User: What is the target, and where does the binder sit on it?

Reply: The target is the S-adenosylmethionine decarboxylase proenzyme of a Thermoprotei archaeon, precursor of an enzyme in polyamine synthesis. The site is mainly an exposed β-strand, with neighboring loops and part of a helix. All structures and binding outcomes here come from computation, not measurement.

User: Here is the target sequence: MRVIRSVTEDIVEQDTVVGKHVYANMYGFDDPDLLRNEGKLKEVLLEAARLANMTVADVLSITRTDGVSVVVLVIESHLAIHTWVKERYATLDIYTCGIKSDPWKAFDHIIHKLKPKFYTVNYVDRSSQPTPSPGL

And here is the starting design, an 83-residue minibinder: GFRVREILHYYLHNVVAEAEATVDDDGNLLVRVDLRRNGRLVNAFRLGLRDLTDAQIATLRVRIVIEIGADGHVRVEVEVEYD

This is the structural model for those sequences.
Amino acid sequence: MRVIRSVTEDIVEQDTVVGKHVYANMYGFDDPDLLRNEGKLKEVLLEAARLANMTVADVLSITRTDGVSVVVLVIESHLAIHTWVKERYATLDIYTCGIKSDPWKAFDHIIHKLKPKFYTVNYVDRSSQPTPSPGL
Amino acid sequence: GFRVREILHYYLHNVVAEAEATVDDDGNLLVRVDLRRNGRLVNAFRLGLRDLTDAQIATLRVRIVIEIGADGHVRVEVEVEYD
Repeated sequence: MRVIRSVTEDIVEQDTVVGKHVYANMYGFDDPDLLRNEGKLKEVLLEAARLANMTVADVLSITRTDGVSVVVLVIESHLAIHTWVKERYATLDIYTCGIKSDPWKAFDHIIHKLKPKFYTVNYVDRSSQPTPSPGL
Repeated sequence: GFRVREILHYYLHNVVAEAEATVDDDGNLLVRVDLRRNGRLVNAFRLGLRDLTDAQIATLRVRIVIEIGADGHVRVEVEVEYD
């Protein structure tokens, strides 16, 4: 049995503030009642945070006239969803500073549960040690 | 099902770009573009489109363009077309 170590693990853990940011646009939900269901949306985000290895600290949610907003505060940062029922549209924000938390696992769970017809998603590294521009 | 897989490696400015487009057996398209600098994921883009019919898959075209400028800025364009 041989254990292979990543050459960068010790350096990252010691001196780097980690920032992993996933944000998405989601379109074309077949069931618009899901987009107005505050309780279900909270449940989906809370489970997404748990699956992503995040520690939930608090949950705030409101039902607006045009949709629902849910914000989950985690020790590692936050998750948020905002829905627009008439437009069959939602935005998703997943940000984590935890080295072992995985925003992609949270994203994948949310997509699996909400099943948008179409989505786009971006990832941005927001760690405190920015990569230099090429040519430096 | 439809499968298009392309892995593109750009070593300009220590950037490696990997792109893949797949359609699973249920007609779900996933396009992935990952950008790594020195092994670290610095940017990514994904596009998902569910429930494509066999007729739509037969006319499906996916175009992925990745541009890396001399200043190191990276631009990703994804175009998806079907009847």

How do they meet?

Reply: The binder's fourth strand pairs with the target strand running from Lys117 to Asp125. Binder Val42, Ala44, Arg46, Gly48 and Arg50 make backbone hydrogen bonds to target Asp125, Tyr123, Val121, Tyr119 and Lys117, respectively. Each mutant is compared with the baseline, the best design so far.

User: What does L30E + A70R do?

Reply: The modelled interface improves, and this mutant becomes the baseline. On the binder's third strand, Leu30 only grazes target Tyr119, whereas Glu30 hydrogen-bonds to it. Loop position 70 has no steady target contact either way. The pose shifts, bringing binder Val4 onto target Phe118 while Ala44 loses its packing on target Tyr123. Neither mutation can be credited alone.

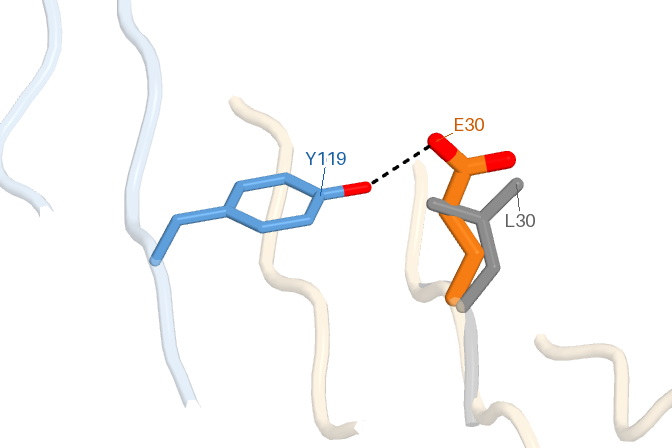
L30E beside target Tyr119, with the old side chain gray, the new one orange and target residues blue. Only one of the repeated predictions is pictured each time, with dashes for its possible hydrogen bonds; the text counts only contacts that most of the models share.

User: What about L41I?

Reply: Predicted affinity increases, so Ile41 joins Glu30 and Arg70 in the baseline. Both leucine and isoleucine pack on target Tyr123 from the fourth strand, and binder Ala44 now regains its packing on that ring. Isoleucine's β-branched side chain suits strands and may steady this stretch.

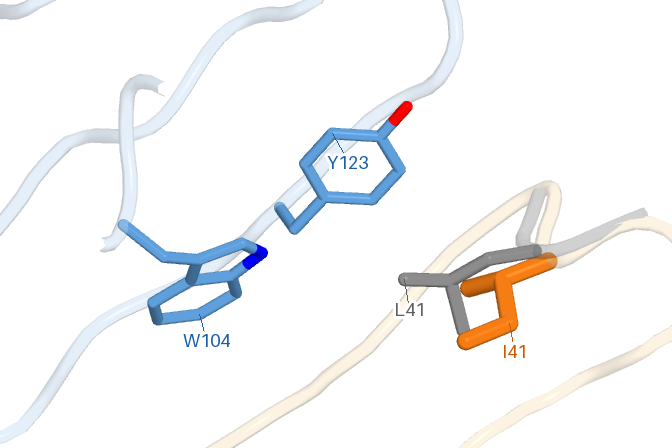
L41I with target Trp104 and Tyr123.

User: How does F2G + Y10L fare?

Reply: It ranks far lower. Both positions lie on the binder's first strand. Gly2 loses the packing of Phe2 on target Phe118, and Leu10 loses the faint contact of Tyr10 with target Asn122. The pose moves, and binder Val4 and Glu6 leave target Phe118 and Thr120. Removing the Phe2 ring plausibly loosens this strand, though the mutations are not separated.

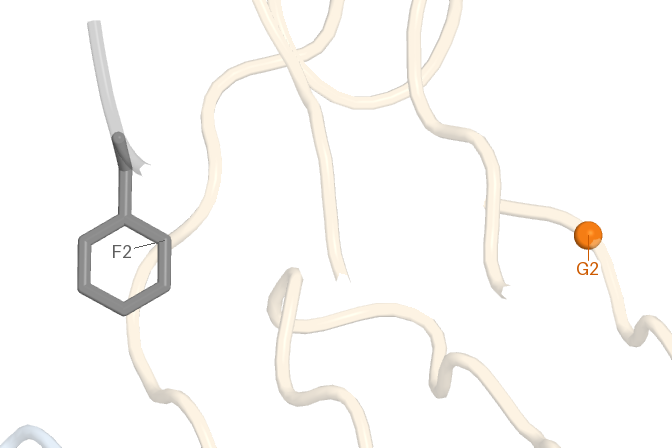
F2G, with the old binder laid onto the new pose and no target residue close enough to draw.

User: And E6P + R46M?

Reply: This pair is expected to reduce affinity. Met46 keeps the arginine's backbone bond and packing on target Trp104 and Val121, even adding Phe107. But Pro6 hardly reaches target Thr120, where Glu6 packs, and binder Glu30 loses its bond to target Tyr119. Proline lacks an amide hydrogen and may disturb the first strand, but either mutation could be responsible.

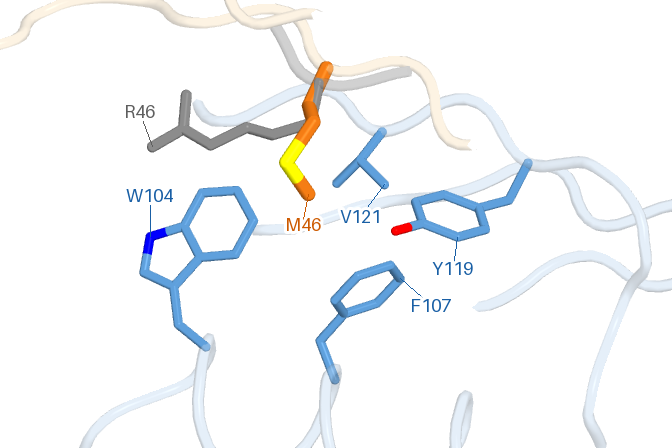
R46M with target Trp104, Phe107, Tyr119 and Val121.

User: What happens with L49K?

Reply: The modelled interface deteriorates sharply. Lys49 still packs on target Phe118, as leucine does, but binder Glu6 comes off target Thr120. Binder Arg50 gains a bond to the target's Pro116 backbone while nearing the like-charged Lys117, and binder Tyr11 meets target Pro134. A charged side chain probably suits the greasy patch around Phe118 poorly.

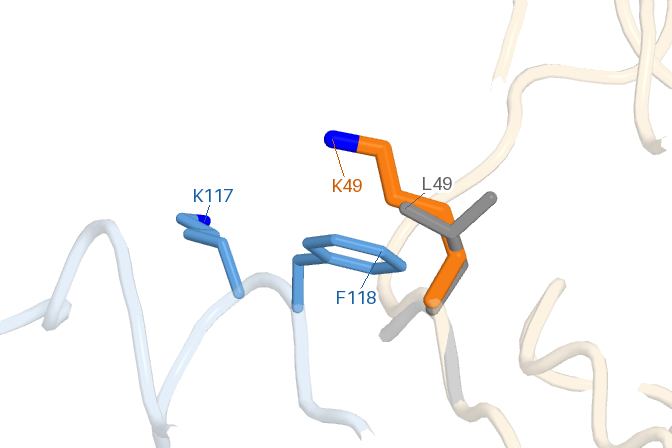
L49K with target Lys117 and Phe118.

User: What is the outcome for Y10K + N43D?

Reply: Predicted affinity decreases greatly. Binder position 10 brushes target Asn122 before and after, and position 43, on the fourth strand, likewise stays in marginal contact with target Tyr123 and Val124. The contacts do not explain this result.

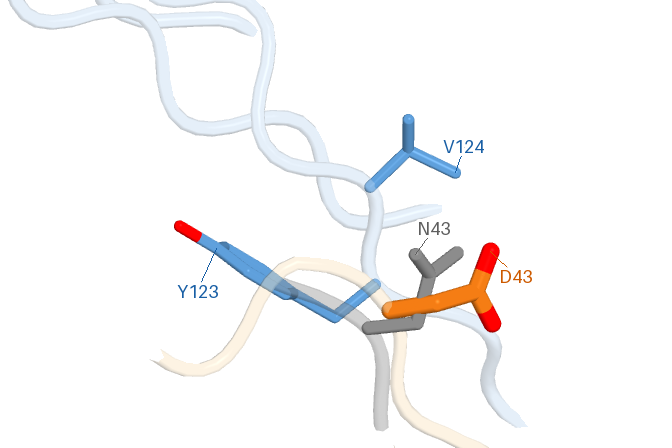
N43D with target Tyr123 and Val124.

User: How about R46F + R50W?

Reply: That mutant ranks much lower. Phe46 retains the arginine's contacts and adds target Arg5. Trp50 spreads over target Ile111, His112, Lys115, Lys117 and Tyr119 and bonds to the Pro116 backbone, but lacks Arg50's hydrogen bonds to Lys115 and Lys117. The pose shifts, and binder Glu30 loses target Tyr119. The extra packing apparently cannot make up for weaker strand pairing, though the blame cannot be divided.

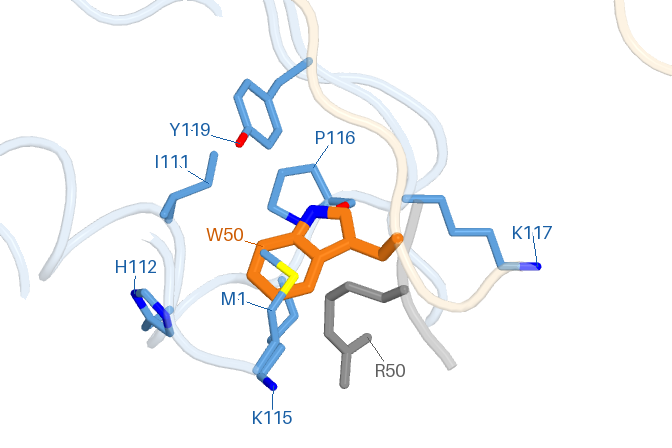
R50W with target residues including Ile111, His112, Lys115, Pro116, Lys117 and Tyr119.

User: What comes of V42F + F45Y?

Reply: A large reduction in affinity is expected. Phe42 keeps the backbone bond to target Asp125, and Tyr45 packs on target Thr120 as Phe45 does. Yet the binder moves, and its Phe2, Val4 and Glu6 lose their packing on target Phe118 and Thr120. The added bulk or hydroxyl may displace the first strand.

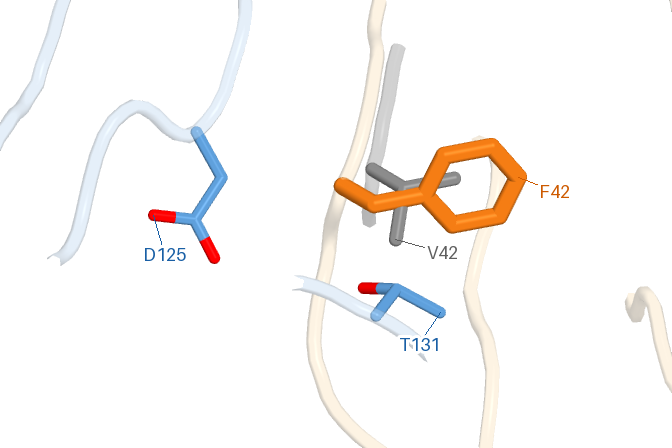
V42F with target Asp125 and Thr131.

User: What does R50D do?

Reply: It ranks far lower, and no reliable pose emerges. At the end of the fourth strand, Arg50 packs on target Lys115 and Lys117 and hydrogen-bonds to both. An acid might seem suited to those lysines, but aspartate is probably too short to replace that packing. It also adds negative charge beside binder Asp51, already close to target Asp30.

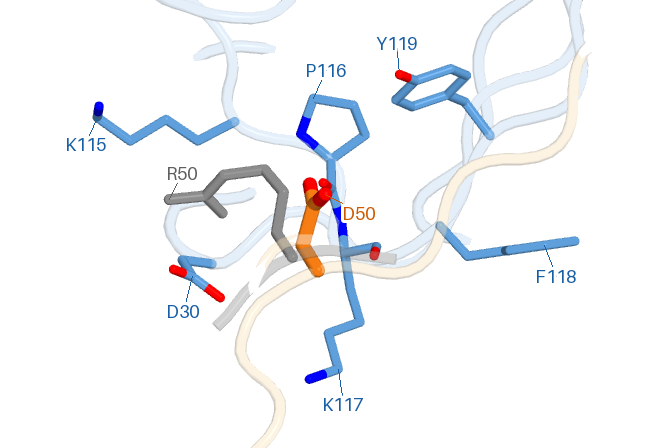
R50D laid onto the baseline's pose, with target residues including Asp30, Lys115, Pro116 and Lys117.

User: And G48D + Y82W?

Reply: Predicted affinity falls steeply, with no dependable placement of the binder. In the baseline, Gly48 pairs with the backbone of target Tyr119, while Tyr82, on the sixth strand, has no steady target contact. Crowding by Asp48 is the more direct suspect, but Trp82 could affect the binder's fold.

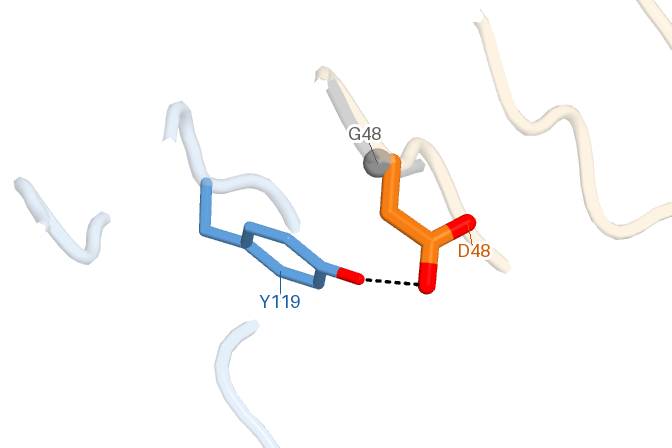
G48D with target Tyr119.

User: What about F45L + R50K?

Reply: The modelled interface deteriorates severely, leaving the pose uncertain. The mutations replace the ring that packs on target Thr120 and the arginine that holds target Lys115 and Lys117. Both look conservative, but leucine has no flat aromatic face and lysine offers fewer hydrogen-bond donors. This pair cannot show which matters.

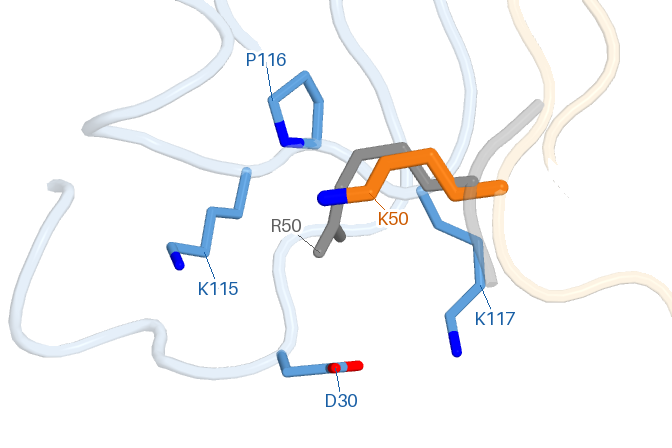
R50K with target Asp30, Lys115, Pro116 and Lys117.

User: What does F45L do alone?

Reply: It also ranks far lower. Leu45 leaves target Thr120 and merely skims Val121 and Asn122, while the pose shifts and binder Leu47 moves onto Thr120. The phenylalanine ring seems to help set the binder's position. Since this mutation suffices for a large predicted loss, the previous mutant says little about Lys50.

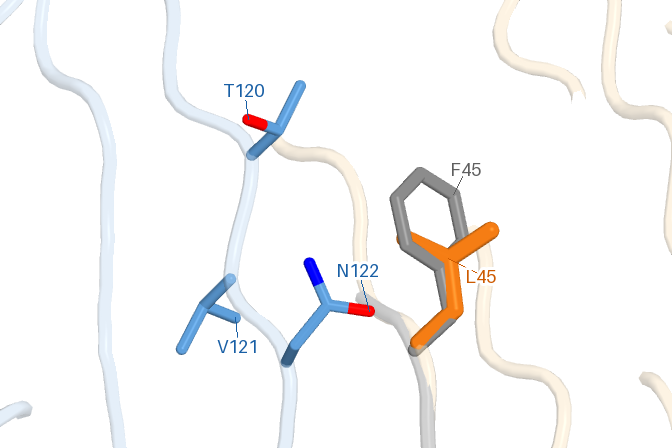
F45L with target Thr120, Val121 and Asn122.

User: How does G48K fare?

Reply: It is expected to reduce affinity substantially. Lys48 keeps the backbone bond to target Tyr119 and adds packing there. However, the pose changes, and binder Phe2, Glu30 and Ala44 lose their contacts with target Phe118, Tyr119 and Tyr123, respectively. Together with the Asp48 mutant, this suggests that the fit against Tyr119 leaves little room for a side chain.

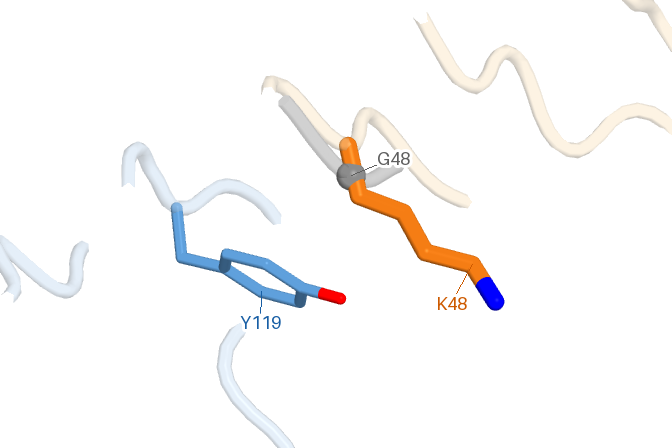
G48K with target Tyr119.

User: What happens with E30R?

Reply: Predicted affinity is essentially unchanged, and the baseline keeps Glu30. Arg30 gives up the hydrogen bond to target Tyr119 and only brushes it, while binder Arg50 gains a bond to the target's Pro116 backbone. The Glu30 bond therefore looks replaceable and may not explain the earlier gain from L30E + A70R.

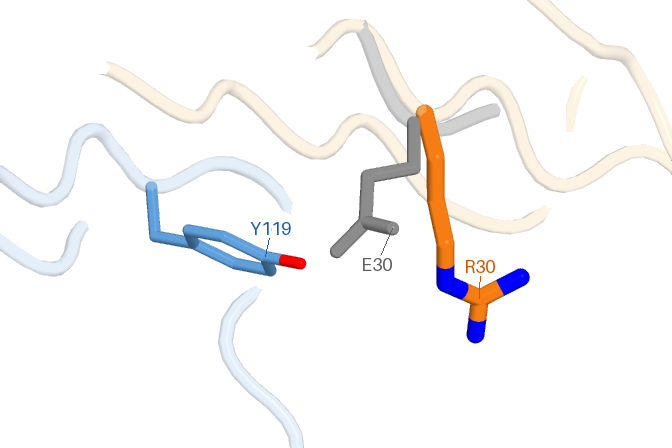
E30R with target Tyr119.

User: And R40M?

Reply: The modelled interface deteriorates. At the start of the fourth strand, Arg40 forms a salt bridge with target Asp125 and a hydrogen bond to Ser127. Met40 makes no lasting target contact. Methionine is long too, so the likely loss is arginine's charged, hydrogen-bonding tip.

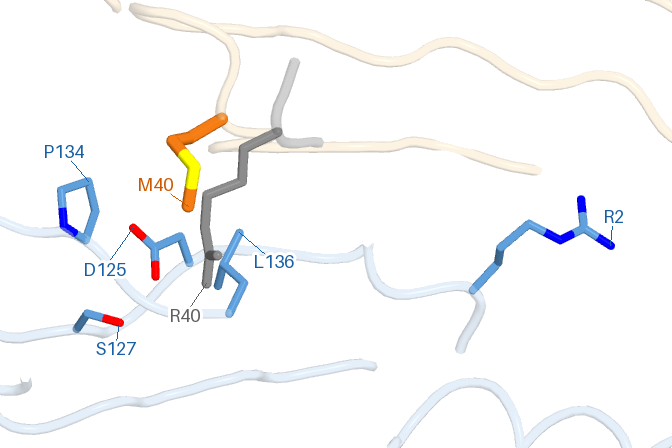
R40M with target residues including Asp125 and Ser127.

User: What is the result of A44P?

Reply: Predicted affinity drops sharply, and the binder has no well-defined pose. Ala44 packs on target Tyr123 and pairs with its backbone. Proline cannot donate a backbone hydrogen bond and distorts strands, so it probably breaks the pairing in mid-course.

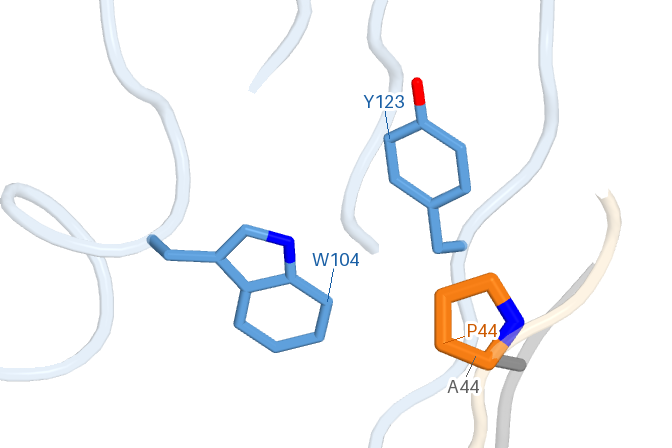
A44P with target Trp104 and Tyr123.

User: How about R50Q?

Reply: This mutant ranks lower. Gln50 keeps the backbone pairing with target Lys117 and packs on Lys117 and Tyr119, but loses the arginine's packing and hydrogen bond at target Lys115. Those contacts appear to outweigh arginine's like charge with that lysine. Preserved pairing may explain why the decline is milder than with aspartate.

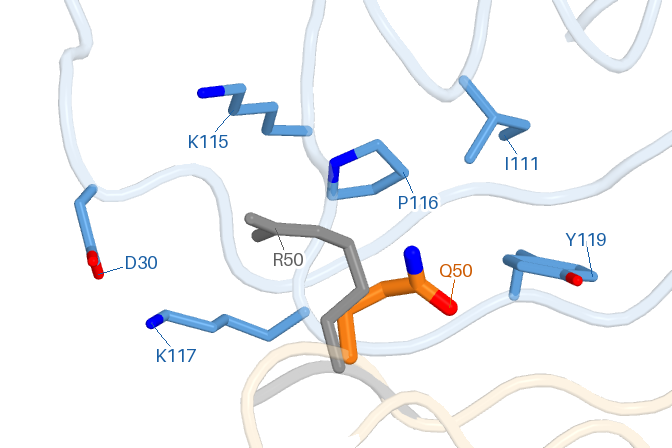
R50Q with target residues including Lys115, Lys117 and Tyr119.

User: What does L8A do?

Reply: Predicted affinity decreases. Leu8, on the first strand, touches target Asn122 only lightly, and Ala8 has no steady contact. The pose also shifts, taking binder Phe2 off target Phe118. Leucine may matter more for supporting the strand than for its own contact.

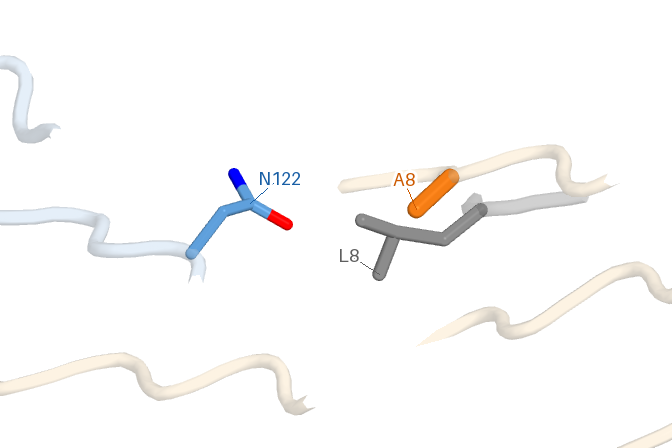
L8A with target Asn122.

User: And L47R + Q56R?

Reply: The mutant ranks much lower, without a trustworthy pose. Binder Leu47 packs on target Phe118 in the baseline, whereas Gln56, in the first helix, makes no steady target contact. Arg47 would put a charge into a hydrophobic patch, a plausible cause, though Arg56 is not ruled out.

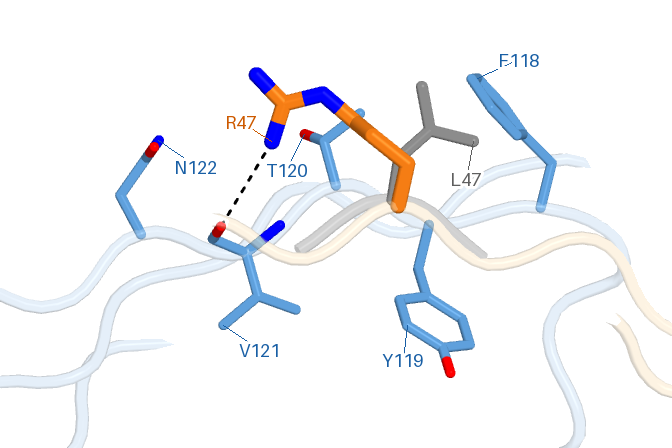
L47R with the target strand from Phe118 to Asn122.

User: Which design is best overall?

Reply: The one carrying L30E + L41I + A70R. It ranks far higher than the starting design, and its interface is predicted with confidence.

Its sequence is: GFRVREILHYYLHNVVAEAEATVDDDGNLEVRVDLRRNGRIVNAFRLGLRDLTDAQIATLRVRIVIEIGRDGHVRVEVEVEYD

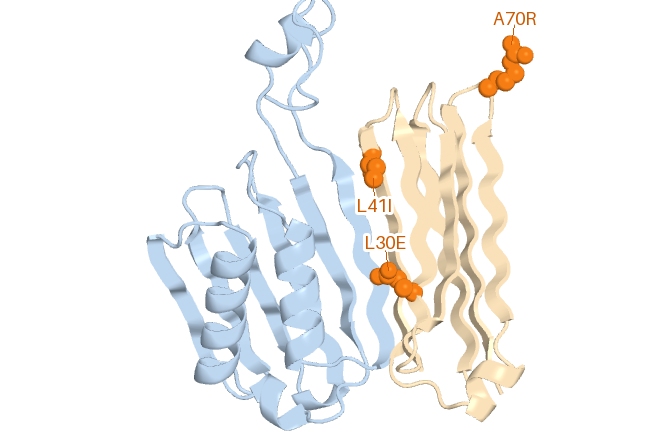
The final complex, with the target pale blue, the binder pale orange and side chains that differ from the start as orange spheres.

User: What does this target want from a binder?

Reply: The predictions favor an unbroken strand paired with target Lys117 through Asp125, using binder positions 42, 44, 46, 48 and 50. Glycine is preferred at 48, opposite target Tyr119. Arginine is preferred at both ends, at 40 for target Asp125 and Ser127, and at 50 for target Lys115 and Lys117.

They also favor hydrophobic packing along the strand: binder Ile41 and Ala44 on target Tyr123, Phe45 on target Thr120, and Phe2, Val4, Leu47 and Leu49 around target Phe118, with Leu8 apparently in support. Binder Arg46 covers target Trp104 and Val121, though its replacements appear only alongside other mutations. Position 30 accepts glutamate or arginine.

The predictions disfavor proline in the paired strand, charge against target Phe118, charged side chains at binder position 48, aspartate at 50, and leucine in place of Phe45. They do not reward added contacts that come at the cost of strand pairing or the first strand's packing.